An antibody Fv against a Chlorobiaceae acyloxyacyl hydrolase

Target, acyloxyacyl hydrolase (possibly one domain of it): MKKKFLRFFTTLLFVCSFIPGKLNAAPTATHDGVYLDEIAIGSGYAWGHLKFSEADYNAVPIFARFGFNMNSVFGMKESKSTLQLALEPFCNPVTEPDSGVETGLNVFIRYLQPVAPSVKLVGEIGSGPMYLSINSAEQGKAGFNFLNQFGLGAQVAVSPKSAITVGYRFRHLSNAGTSEPNRGINSNAVVVSYSLLY

Starting Fv, with heavy and light chains each numbered sequentially: VH: QVQLQQPGAELVKPGASVRLSCKASGYTFTLYNMYWVRQRPGQGLQSIGGIDPSNGITNFNERFKTKATLTVDKSSSIAYLQLNSLTSEDSAVYYCTRTNTPNYDLGFAYWGQGTLVTVSA VL: DIQMTQTTSSLSASLGDRVTISCRASQDIFNFLNWYQQKPDGTVKLLIYYTNRLQSGVSSRFSGSGSGTDYSLTIKNLEQEDIATYFCQQELTYSSTFGGGTKLEIK

Predicted structure:
């Protein structure tokens, strides 16, 4: 077992320990501004193939989500459809081609559309800075990158104040030309999250 | 306090229409779906359908699609159930009921006292 | 339409008993199953939502269980005020449906 994996595991445990145990913002009436409407924790599995090294690229998404309802900004204050700005800090173990980590912060725009009494469809697009701790022919030495994601899923209520979301995300990791090489790493992911709703 | 106020009774003639009201108070009317439930004498509960007050979009159980019309008045926080072409089989208690939370429809958490509709010549 | 069947239409029990009321769906409803109490005066009250979640203000003597097509409501330590008719409801679709009801009487 490589030392990087052990340090990654301890870092992951440390990051996860900052997940709030309880947040008591009760949902009440229509809000006049942007407000926190979701806190979630999620995980999943990501898989892809490295074009130049011809190896697999596999990772385990582990993230929190802090969702902010943007309905008031877009004239949707009295709608049950949601336009959300979400902050997703993540610390994703990489298991192939080498042990390592993807760590950073994504900002998503998310749209949630009710389609059944307990089900909303979710569309999301996001980007943000990250650190990739492994070397690759595609991205060079360990360092700064952006993780760009597009996703579709369903959020399913399990109580008045909680839900589970299952979704697919396409992932594109690149450094936007800030260093060479920058060939990009594409991957697919299935993610599951548990949400507290406000 | 969440309250759903319904008139106690309506007497109507066969073939006529009636519009039943449900006055909501104690919450933001447009954020919760409103449902209507019928109970004929000695019978169980039958869901008629529901309405999203924010946009007026409705859903109906199939047997009520042509019998019932659902509307809202957002400014007064009143939901309406209109029943068409009444027969003696439409004599029942009609309840309005609101969902548990704004996020999802997880149970009919608040109920009006019901309106007794009697269809007789 | 998803049909909800409560095969027991009437049930008698003694004070302090534990009773179980059954409900069966015509297809998998993925735990979107609620329970209601209707008192003899016509008052309807939500007891349990999403199979086993207790509604606020409802006694912990009530509990729910089940999955797939088979669900049940359990009332522990039966009290006089529990005389009522109990309905299950599927809420998987907007076209929700109720079971036929189970009338509970105290001997």
């Amino acid at each position: 077992m490589k030392k990087k994996f052990l340090r990654f595991f301890t870092t992951l445990l440390f990051v996860c320990s900052f997940i709030p145990g309880k947040l008591n913002a009760a949902p009440t009436a229509t809000h006049d501004g942007v407000y926190l409407d979701e806190i979630a924790i999620g995980s999943g599995y990501a898989w892809g193939h490295l074009k130049f090294s011809e190896a697999d690229y596999n990772a385990v998404p582990i993230f929190a989500r802090f969702g902010f309802n943007m309905n008031s900004v877009f004239g949707m204050k009295e709608s049950k459809s949601t336009l959300q700005l979400a902050l997703e800090p993540f610390c994703n173990p990489v298991t192939e081609p080498d042990s390592g980590v993807e760590t950073g912060l994504n900002v998503f725009i998310r749209y949630l559309q009710p389609v059944a009494p307990s089900v909303k469809l979710v569309g999301e697009i996001g980007s943000g800075p990250m650190y990739l701790s492994i070397n690759s022919a595609e991205q060079g030495k360990a360092g700064f990158n952006f993780l760009n994601q597009f996703g579709l899923g369903a959020q399913v209520a399990v109580s008045p104040k909680s839900a589970i979301t299952v979704g697919y995300r396409f992932r594109h990791l690149s450094n936007a030309g800030t260093s060479e090489p920058n060939r990009g790493i594409n991957s697919n992911a299935v993610v599951v999250s548990y949400s507290l709703l406000y | 306090q969440v309250q759903l106020q319904q008139p106690g009774a309506e007497l109507v003639k066969p073939g006529a229409s009636v519009r039943l009201s449900c006055k909501a108070s104690g919450y933001t009317f447009t954020l919760y779906n409103m449902y209507w439930v019928r109970q004929r004498p000695g019978q169980g509960l039958q869901s008629i359908g529901g309405i999203d007050p924010s946009n007026g979009i409705t859903n109906f159980n199939e047997r009520f699609k042509t019998k019932a019309t659902l509307t809202v008045d957002k400014s007064s926080s009143i939901a309406y159930l209109q029943l068409n072409s009444l027969t003696s089989e439409d004599s029942a208690v009609y309840y309005c009921t609101r969902t548990n939370t704004p996020n999802y429809d997880l149970g009919f958490a608040y109920w009006g006292q019901g309106t007794l509709v009697t269809v007789s010549a | 339409d998803i049909q909800m069947t409560q095969t027991t239409s009437s049930l008698s029990a003694s004070l302090g008993d534990r009773v179980t009321i059954s409900c069966r769906a015509s297809q998998d409803i993925f735990n979107f199953l609620n329970w209601y109490q209707q008192k003899p005066d016509g008052t309807v009250k939500l007891l349990i939502y999403y199979t086993n979640r207790l509604q606020s203000g409802v006694s912990s003597r009530f509990s729910g269980s089940g999955s797939g097509t088979d669900y049940s409501l359990t009332i522990k330590n039966l009290e006089q005020e529990d005389i009522a008719t109990y309905f299950c409801q599927q809420e998987l679709t907007y076209s929700s449906t109720f079971g036929g009801g189970t009338k509970l009487e105290i001997k």

All structures here were models, and the effects on binding were computed from their interfaces rather than measured.

1. Light Y50Q was predicted to improve binding. Tyr50, in CDR-L2, had rested against target Val158. Glutamine kept that contact and added a hydrogen bond to the backbone of target Ala157, suggesting that a flexible amide suited this exposed stretch of strand. Elsewhere, heavy Leu31 replaced heavy Asn33 as a hydrogen-bond partner of target Lys80. This design became the template.

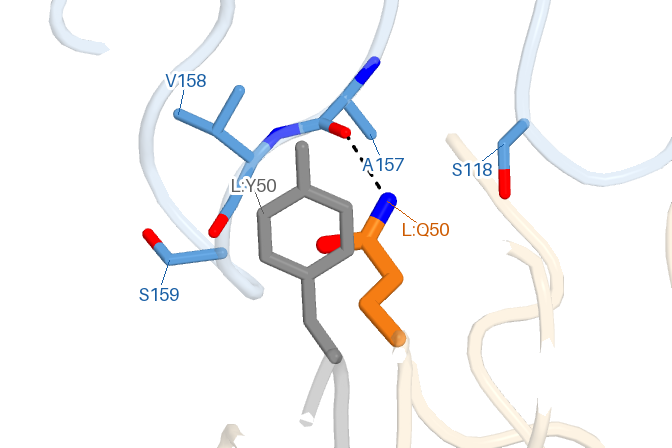
Light Y50Q near target Ala157 and Val158, with the old side chain gray, the new one orange and target residues blue. Only one of the repeated predictions is pictured each time, with dashes for its possible hydrogen bonds; the description keeps to bonds found in a majority of the models.

2. Heavy D105Y was predicted to impair binding severely. Asp105, in CDR-H3, had lain against target Pro117 and made a backbone-to-backbone hydrogen bond with it. The variant could not be docked reliably, so its contacts were unknown; perhaps the ring was too bulky for so close an approach. Asp105 stayed.

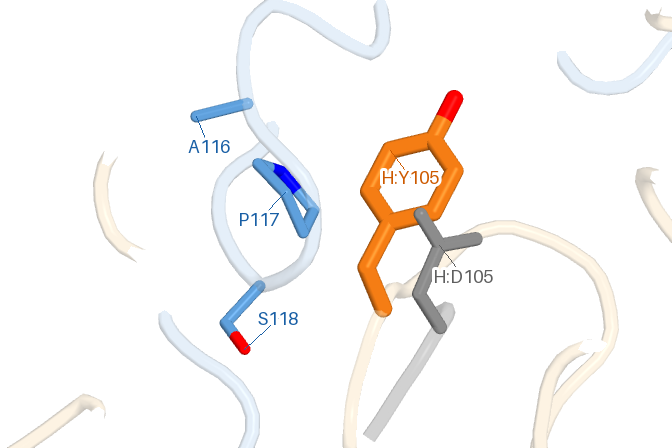
Heavy D105Y, laid onto the template's pose, beside target Ala116, Pro117 and Ser118.

3. Heavy Y32N was predicted to be tolerated, with no real gain. Both tyrosine and asparagine only grazed target Lys80, so this CDR-H1 side chain probably contributed little. The template was unchanged.

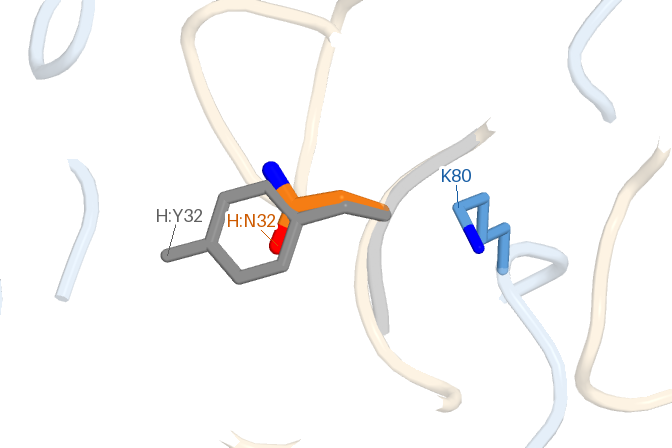
Heavy Y32N near target Lys80, with the old binder laid onto the new pose.

4. With heavy S54W + Y104K + L106N, the Fv was predicted to bind far worse, and it adopted a different pose. In CDR-H3, Tyr104 had been nestled among target Ser118, Val119, Lys120, Gln155 and Ala157, hydrogen-bonding to Gln155. Lysine instead bonded to target Tyr35 and the Tyr198 backbone. Leu106 had covered target Ala157 and Pro160, whereas asparagine only brushed Lys161. Position 54, in CDR-H2, remained marginal. Losing the CDR-H3 packing was a plausible cause, though no swap was tested alone. All were dropped.

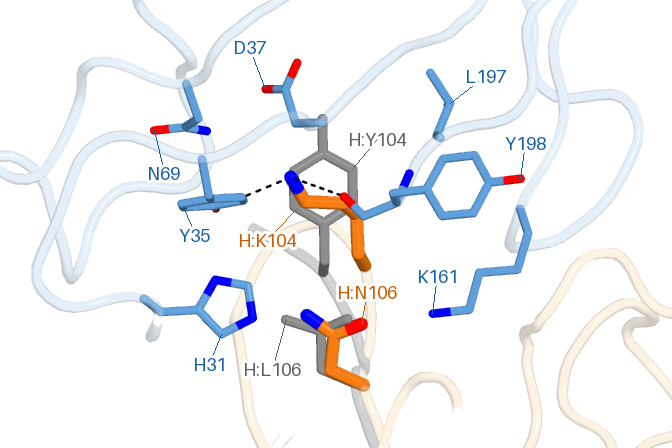
Heavy Y104K + L106N with target Tyr35, Lys161 and Tyr198, the old binder laid onto the new pose.

5. Light Y49H was predicted to be very damaging. This framework tyrosine had leaned on target Pro160, and with histidine the model found no convincing placement for the Fv. A smaller, more polar ring may have been a poor partner for the nonpolar proline. The swap was discarded.

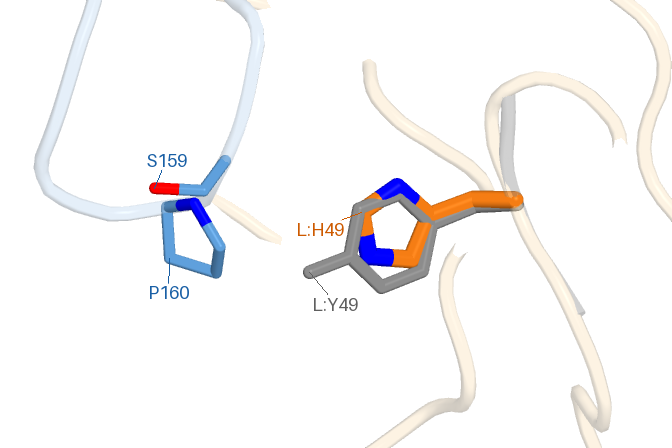
Light Y49H, laid onto the template's pose, next to target Ser159 and Pro160.

6. Light F32S was predicted to diminish binding sharply. Phe32, in CDR-L1, had contacted target Ser118 and Val156. The variant gave no dependable complex, but serine would offer little of the nonpolar surface that the ring had supplied. Phenylalanine was retained.

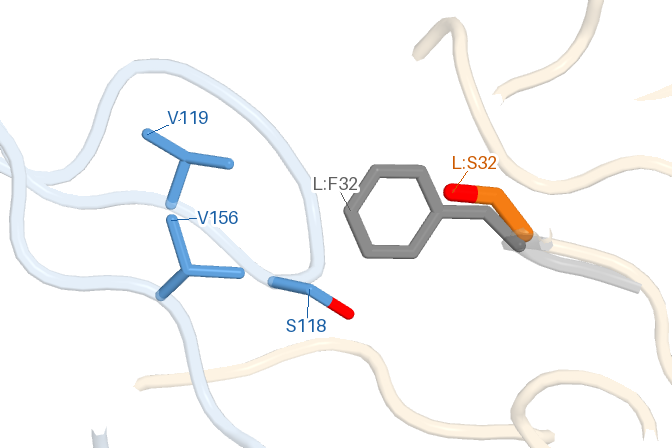
Light F32S, laid onto the template's pose, with target Ser118, Val119 and Val156.

7. Heavy T101I + heavy L106Y + light T93L was predicted to bind worse. Ile101 touched target Pro160 as threonine had, and light position 93, in CDR-L3, still only skimmed target Pro117. Tyr106 kept leucine's contacts and added hydrogen bonds to the target backbone at Ala157 and Ser159. However, heavy Thr30 and Leu31 lost their backbone bonds to target Lys80, although heavy Asn33 regained its bond, and light Phe32 left target Val156. Local gains may have been offset by shifts elsewhere, but no single swap could be blamed. None was kept.

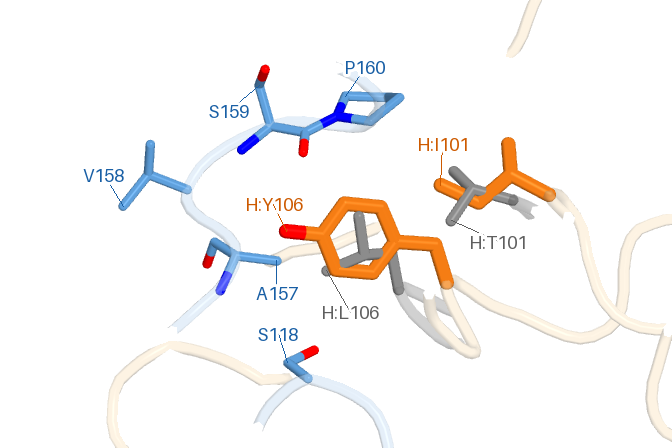
Heavy L106Y + T101I alongside target Ala157, Ser159 and Pro160.

8. Heavy N33D + light Q50K + light Y94F was predicted to impair binding greatly, and no trustworthy pose emerged. Heavy Asn33 had touched target Lys80, and light Gln50 had bonded to the target Ala157 backbone. Light Tyr94, in CDR-L3, had lain along target Val115, Ala116 and Pro117, hydrogen-bonding to the Ala116 backbone. Phenylalanine lacks the hydroxyl for such a bond, but the two new charges could equally have been responsible. The template stood.

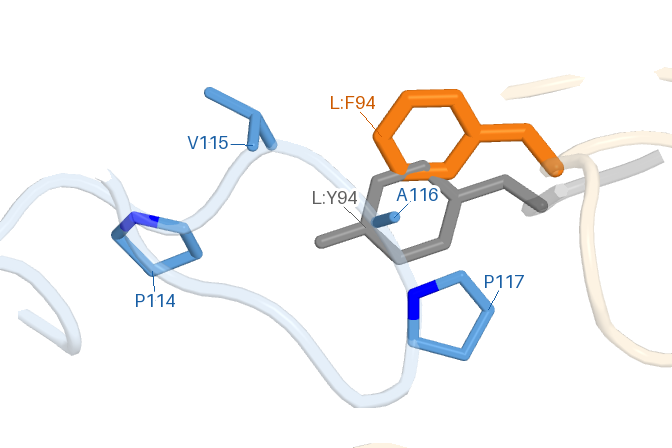
Light Y94F, laid onto the template's pose, by target Val115, Ala116 and Pro117.

9. Heavy T30S was predicted to leave binding about the same. Like threonine, serine at this CDR-H1 position touched target Glu78 and made a backbone hydrogen bond to Lys80. It added a bond to Glu78, while heavy Tyr104 lost its packing against target Gln155. The methyl group seemed dispensable, but Thr30 stayed.

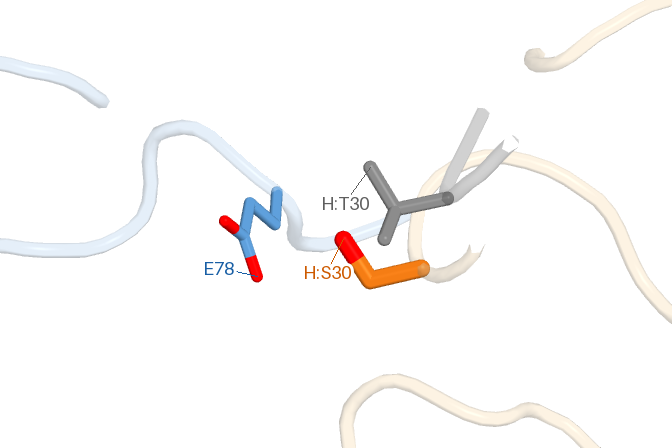
Heavy T30S beside target Glu78.

10. Light F32Y was predicted to bind much worse. Adding only a hydroxyl to the ring that had met target Ser118 and Val156 left the Fv without a credible docking. Taken with the serine result, this suggested that the site disliked polar groups, though crowding was also possible. The swap was not adopted.

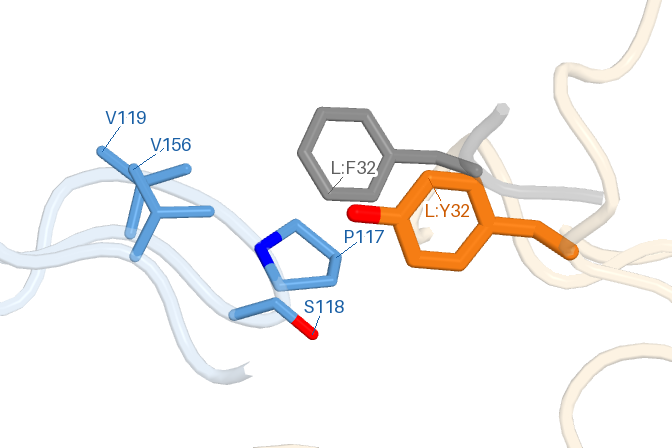
Light F32Y with target Pro117, Ser118, Val119 and Val156.

11. Light Y94L was predicted to diminish binding heavily. Leucine still touched target Ala116 and Pro117, but it lost tyrosine's contact with Val115 and the hydrogen bond to the Ala116 backbone. Farther away, target Lys80 lost its salt bridge with heavy Asp52 and its bond to the heavy Thr30 backbone. The shorter side chain may have unsettled the wider interface, and Tyr94 was kept.

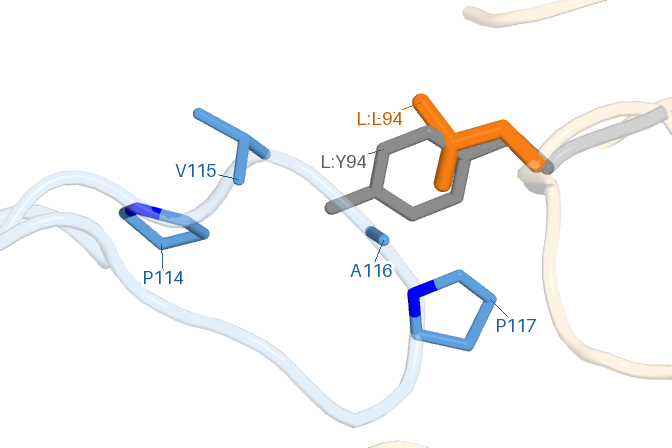
Light Y94L against target Val115, Ala116 and Pro117.

12. Light Y94M was predicted to be damaging, though less so than leucine. Methionine reached target Val115, Ala116 and Pro117, as tyrosine had, but made no hydrogen bond. The two results implied that both reach and the bond mattered, with the flat ring possibly helping too. The template again kept Tyr94.

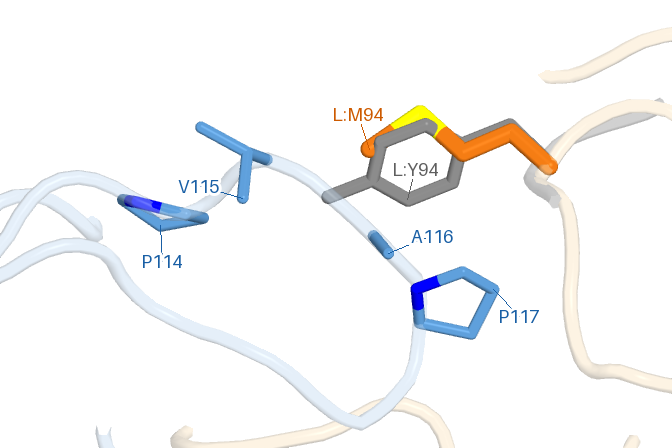
Light Y94M along target Val115, Ala116 and Pro117.

13. Light E91L was predicted to boost binding. Glutamate and leucine at this CDR-L3 position both contacted target Pro117, so the gain probably came from the character of the contact. Leucine offered the proline ring a hydrocarbon surface and avoided the cost of partly burying a charge. Although light Gln50 lost touch with target Val158, this became the new template.

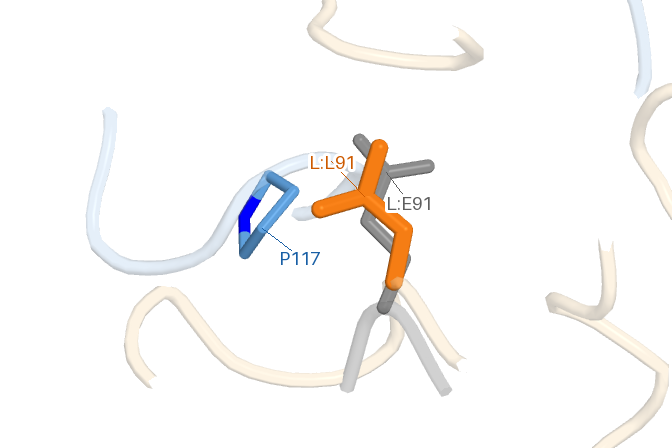
Light E91L next to target Pro117.

14. Heavy L31Y + heavy P102R + light R53E was predicted to make little difference to binding. In CDR-H1, Leu31 had touched target Ala29 and Thr30, whereas tyrosine turned to Glu78. In CDR-H3, Pro102 had hardly reached target Lys80, but the longer arginine hydrogen-bonded to the Lys77 backbone. In CDR-L2, Arg53 had bonded to the target Val158 backbone and touched Ser159, and glutamate largely gave up both. Gains and losses may have cancelled, and the set was not carried forward.

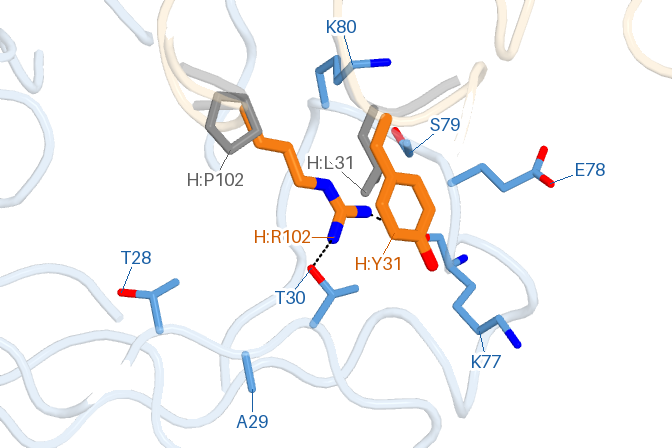
Heavy L31Y + P102R near target Ala29, Thr30, Lys77 and Glu78.

15. Heavy L31Y + heavy P102R + light Y49I was predicted to be advantageous. Tyr31 again met target Glu78, and Arg102 again bonded to the Lys77 backbone. Light Ile49 preserved the contact with target Pro160, consistent with a need for nonpolar surface that histidine had not met. Heavy Tyr104 also gained target Leu197, and heavy Leu106 gained Ser118. The advantage over the previous step could have come from keeping light Arg53, introducing Ile49, or both. All three swaps entered the template.

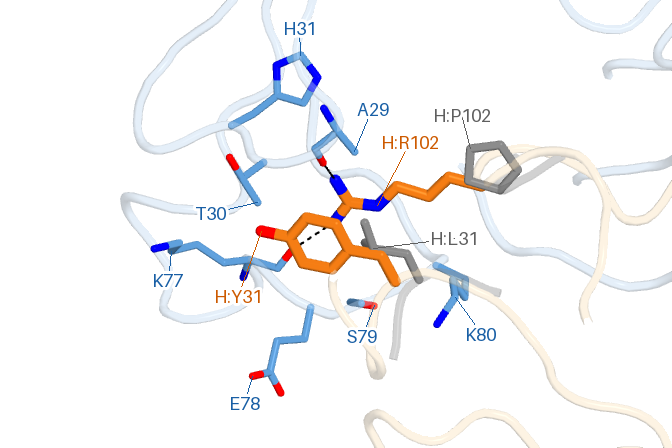
Heavy L31Y + P102R with target Lys77, Glu78, Ser79 and Lys80.

16. Light F32L was predicted to be tolerated, leaving binding essentially level. Leucine touched target Ser118 as phenylalanine did, though light Gln50 lost its bond to the target Ala157 backbone. Given the serine and tyrosine results on an earlier template, the position appeared to need nonpolar bulk more than aromaticity. Phe32 remained.

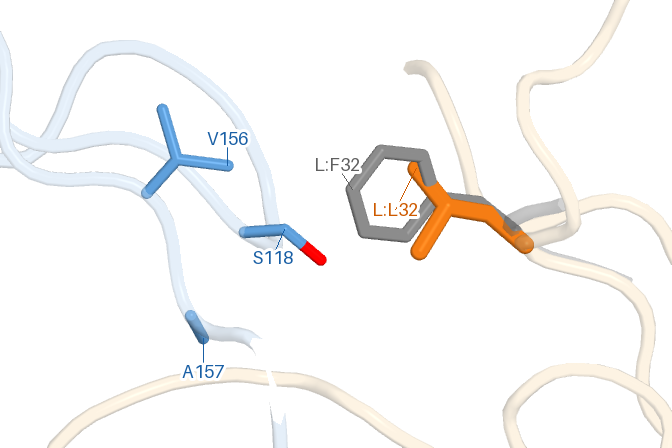
Light F32L beside target Ser118, Val156 and Ala157.

The best design was the template from step 15, carrying heavy L31Y + P102R and light Y49I + Y50Q + E91L. It had a confidently modelled interface and was predicted to bind far better than the starting Fv.

Final sequence: VH: QVQLQQPGAELVKPGASVRLSCKASGYTFTYYNMYWVRQRPGQGLQSIGGIDPSNGITNFNERFKTKATLTVDKSSSIAYLQLNSLTSEDSAVYYCTRTNTRNYDLGFAYWGQGTLVTVSA VL: DIQMTQTTSSLSASLGDRVTISCRASQDIFNFLNWYQQKPDGTVKLLIIQTNRLQSGVSSRFSGSGSGTDYSLTIKNLEQEDIATYFCQQLLTYSSTFGGGTKLEIK

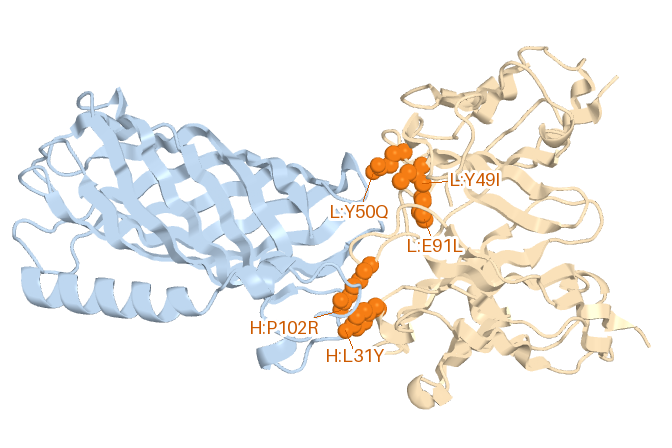
The whole final complex, with the target pale blue, the binder pale orange and side chains that differ from the start as orange spheres.

The predictions favored nonpolar cover for target Pro117 and Pro160, combined with hydrogen bonds to the nearby backbone. Around target Val115 to Ser118, that meant tyrosine at light 94, leucine over glutamate at light 91, phenylalanine or leucine at light 32, and aspartate over tyrosine at heavy 105. Heavy Tyr104 made the broadest contact, between target Lys120, Gln155 and Leu197, although it was never replaced alone.

Along target Ala157 to Pro160, the models favored glutamine at light 50 and tentatively arginine at light 53 to bond to the backbone, with isoleucine or tyrosine at light 49 and heavy Leu106 against the proline. The charged target loop from Lys77 to Lys80 was met by salt bridges from heavy Asp52 to Lys80 and heavy Lys74 to Glu78, and by heavy Tyr31 and Arg102, whose separate contributions were unresolved.

The predictions argued against hydroxyl-bearing residues at light 32, histidine at light 49, a bulky ring at heavy 105, and giving up the ring and hydrogen bond at light 94.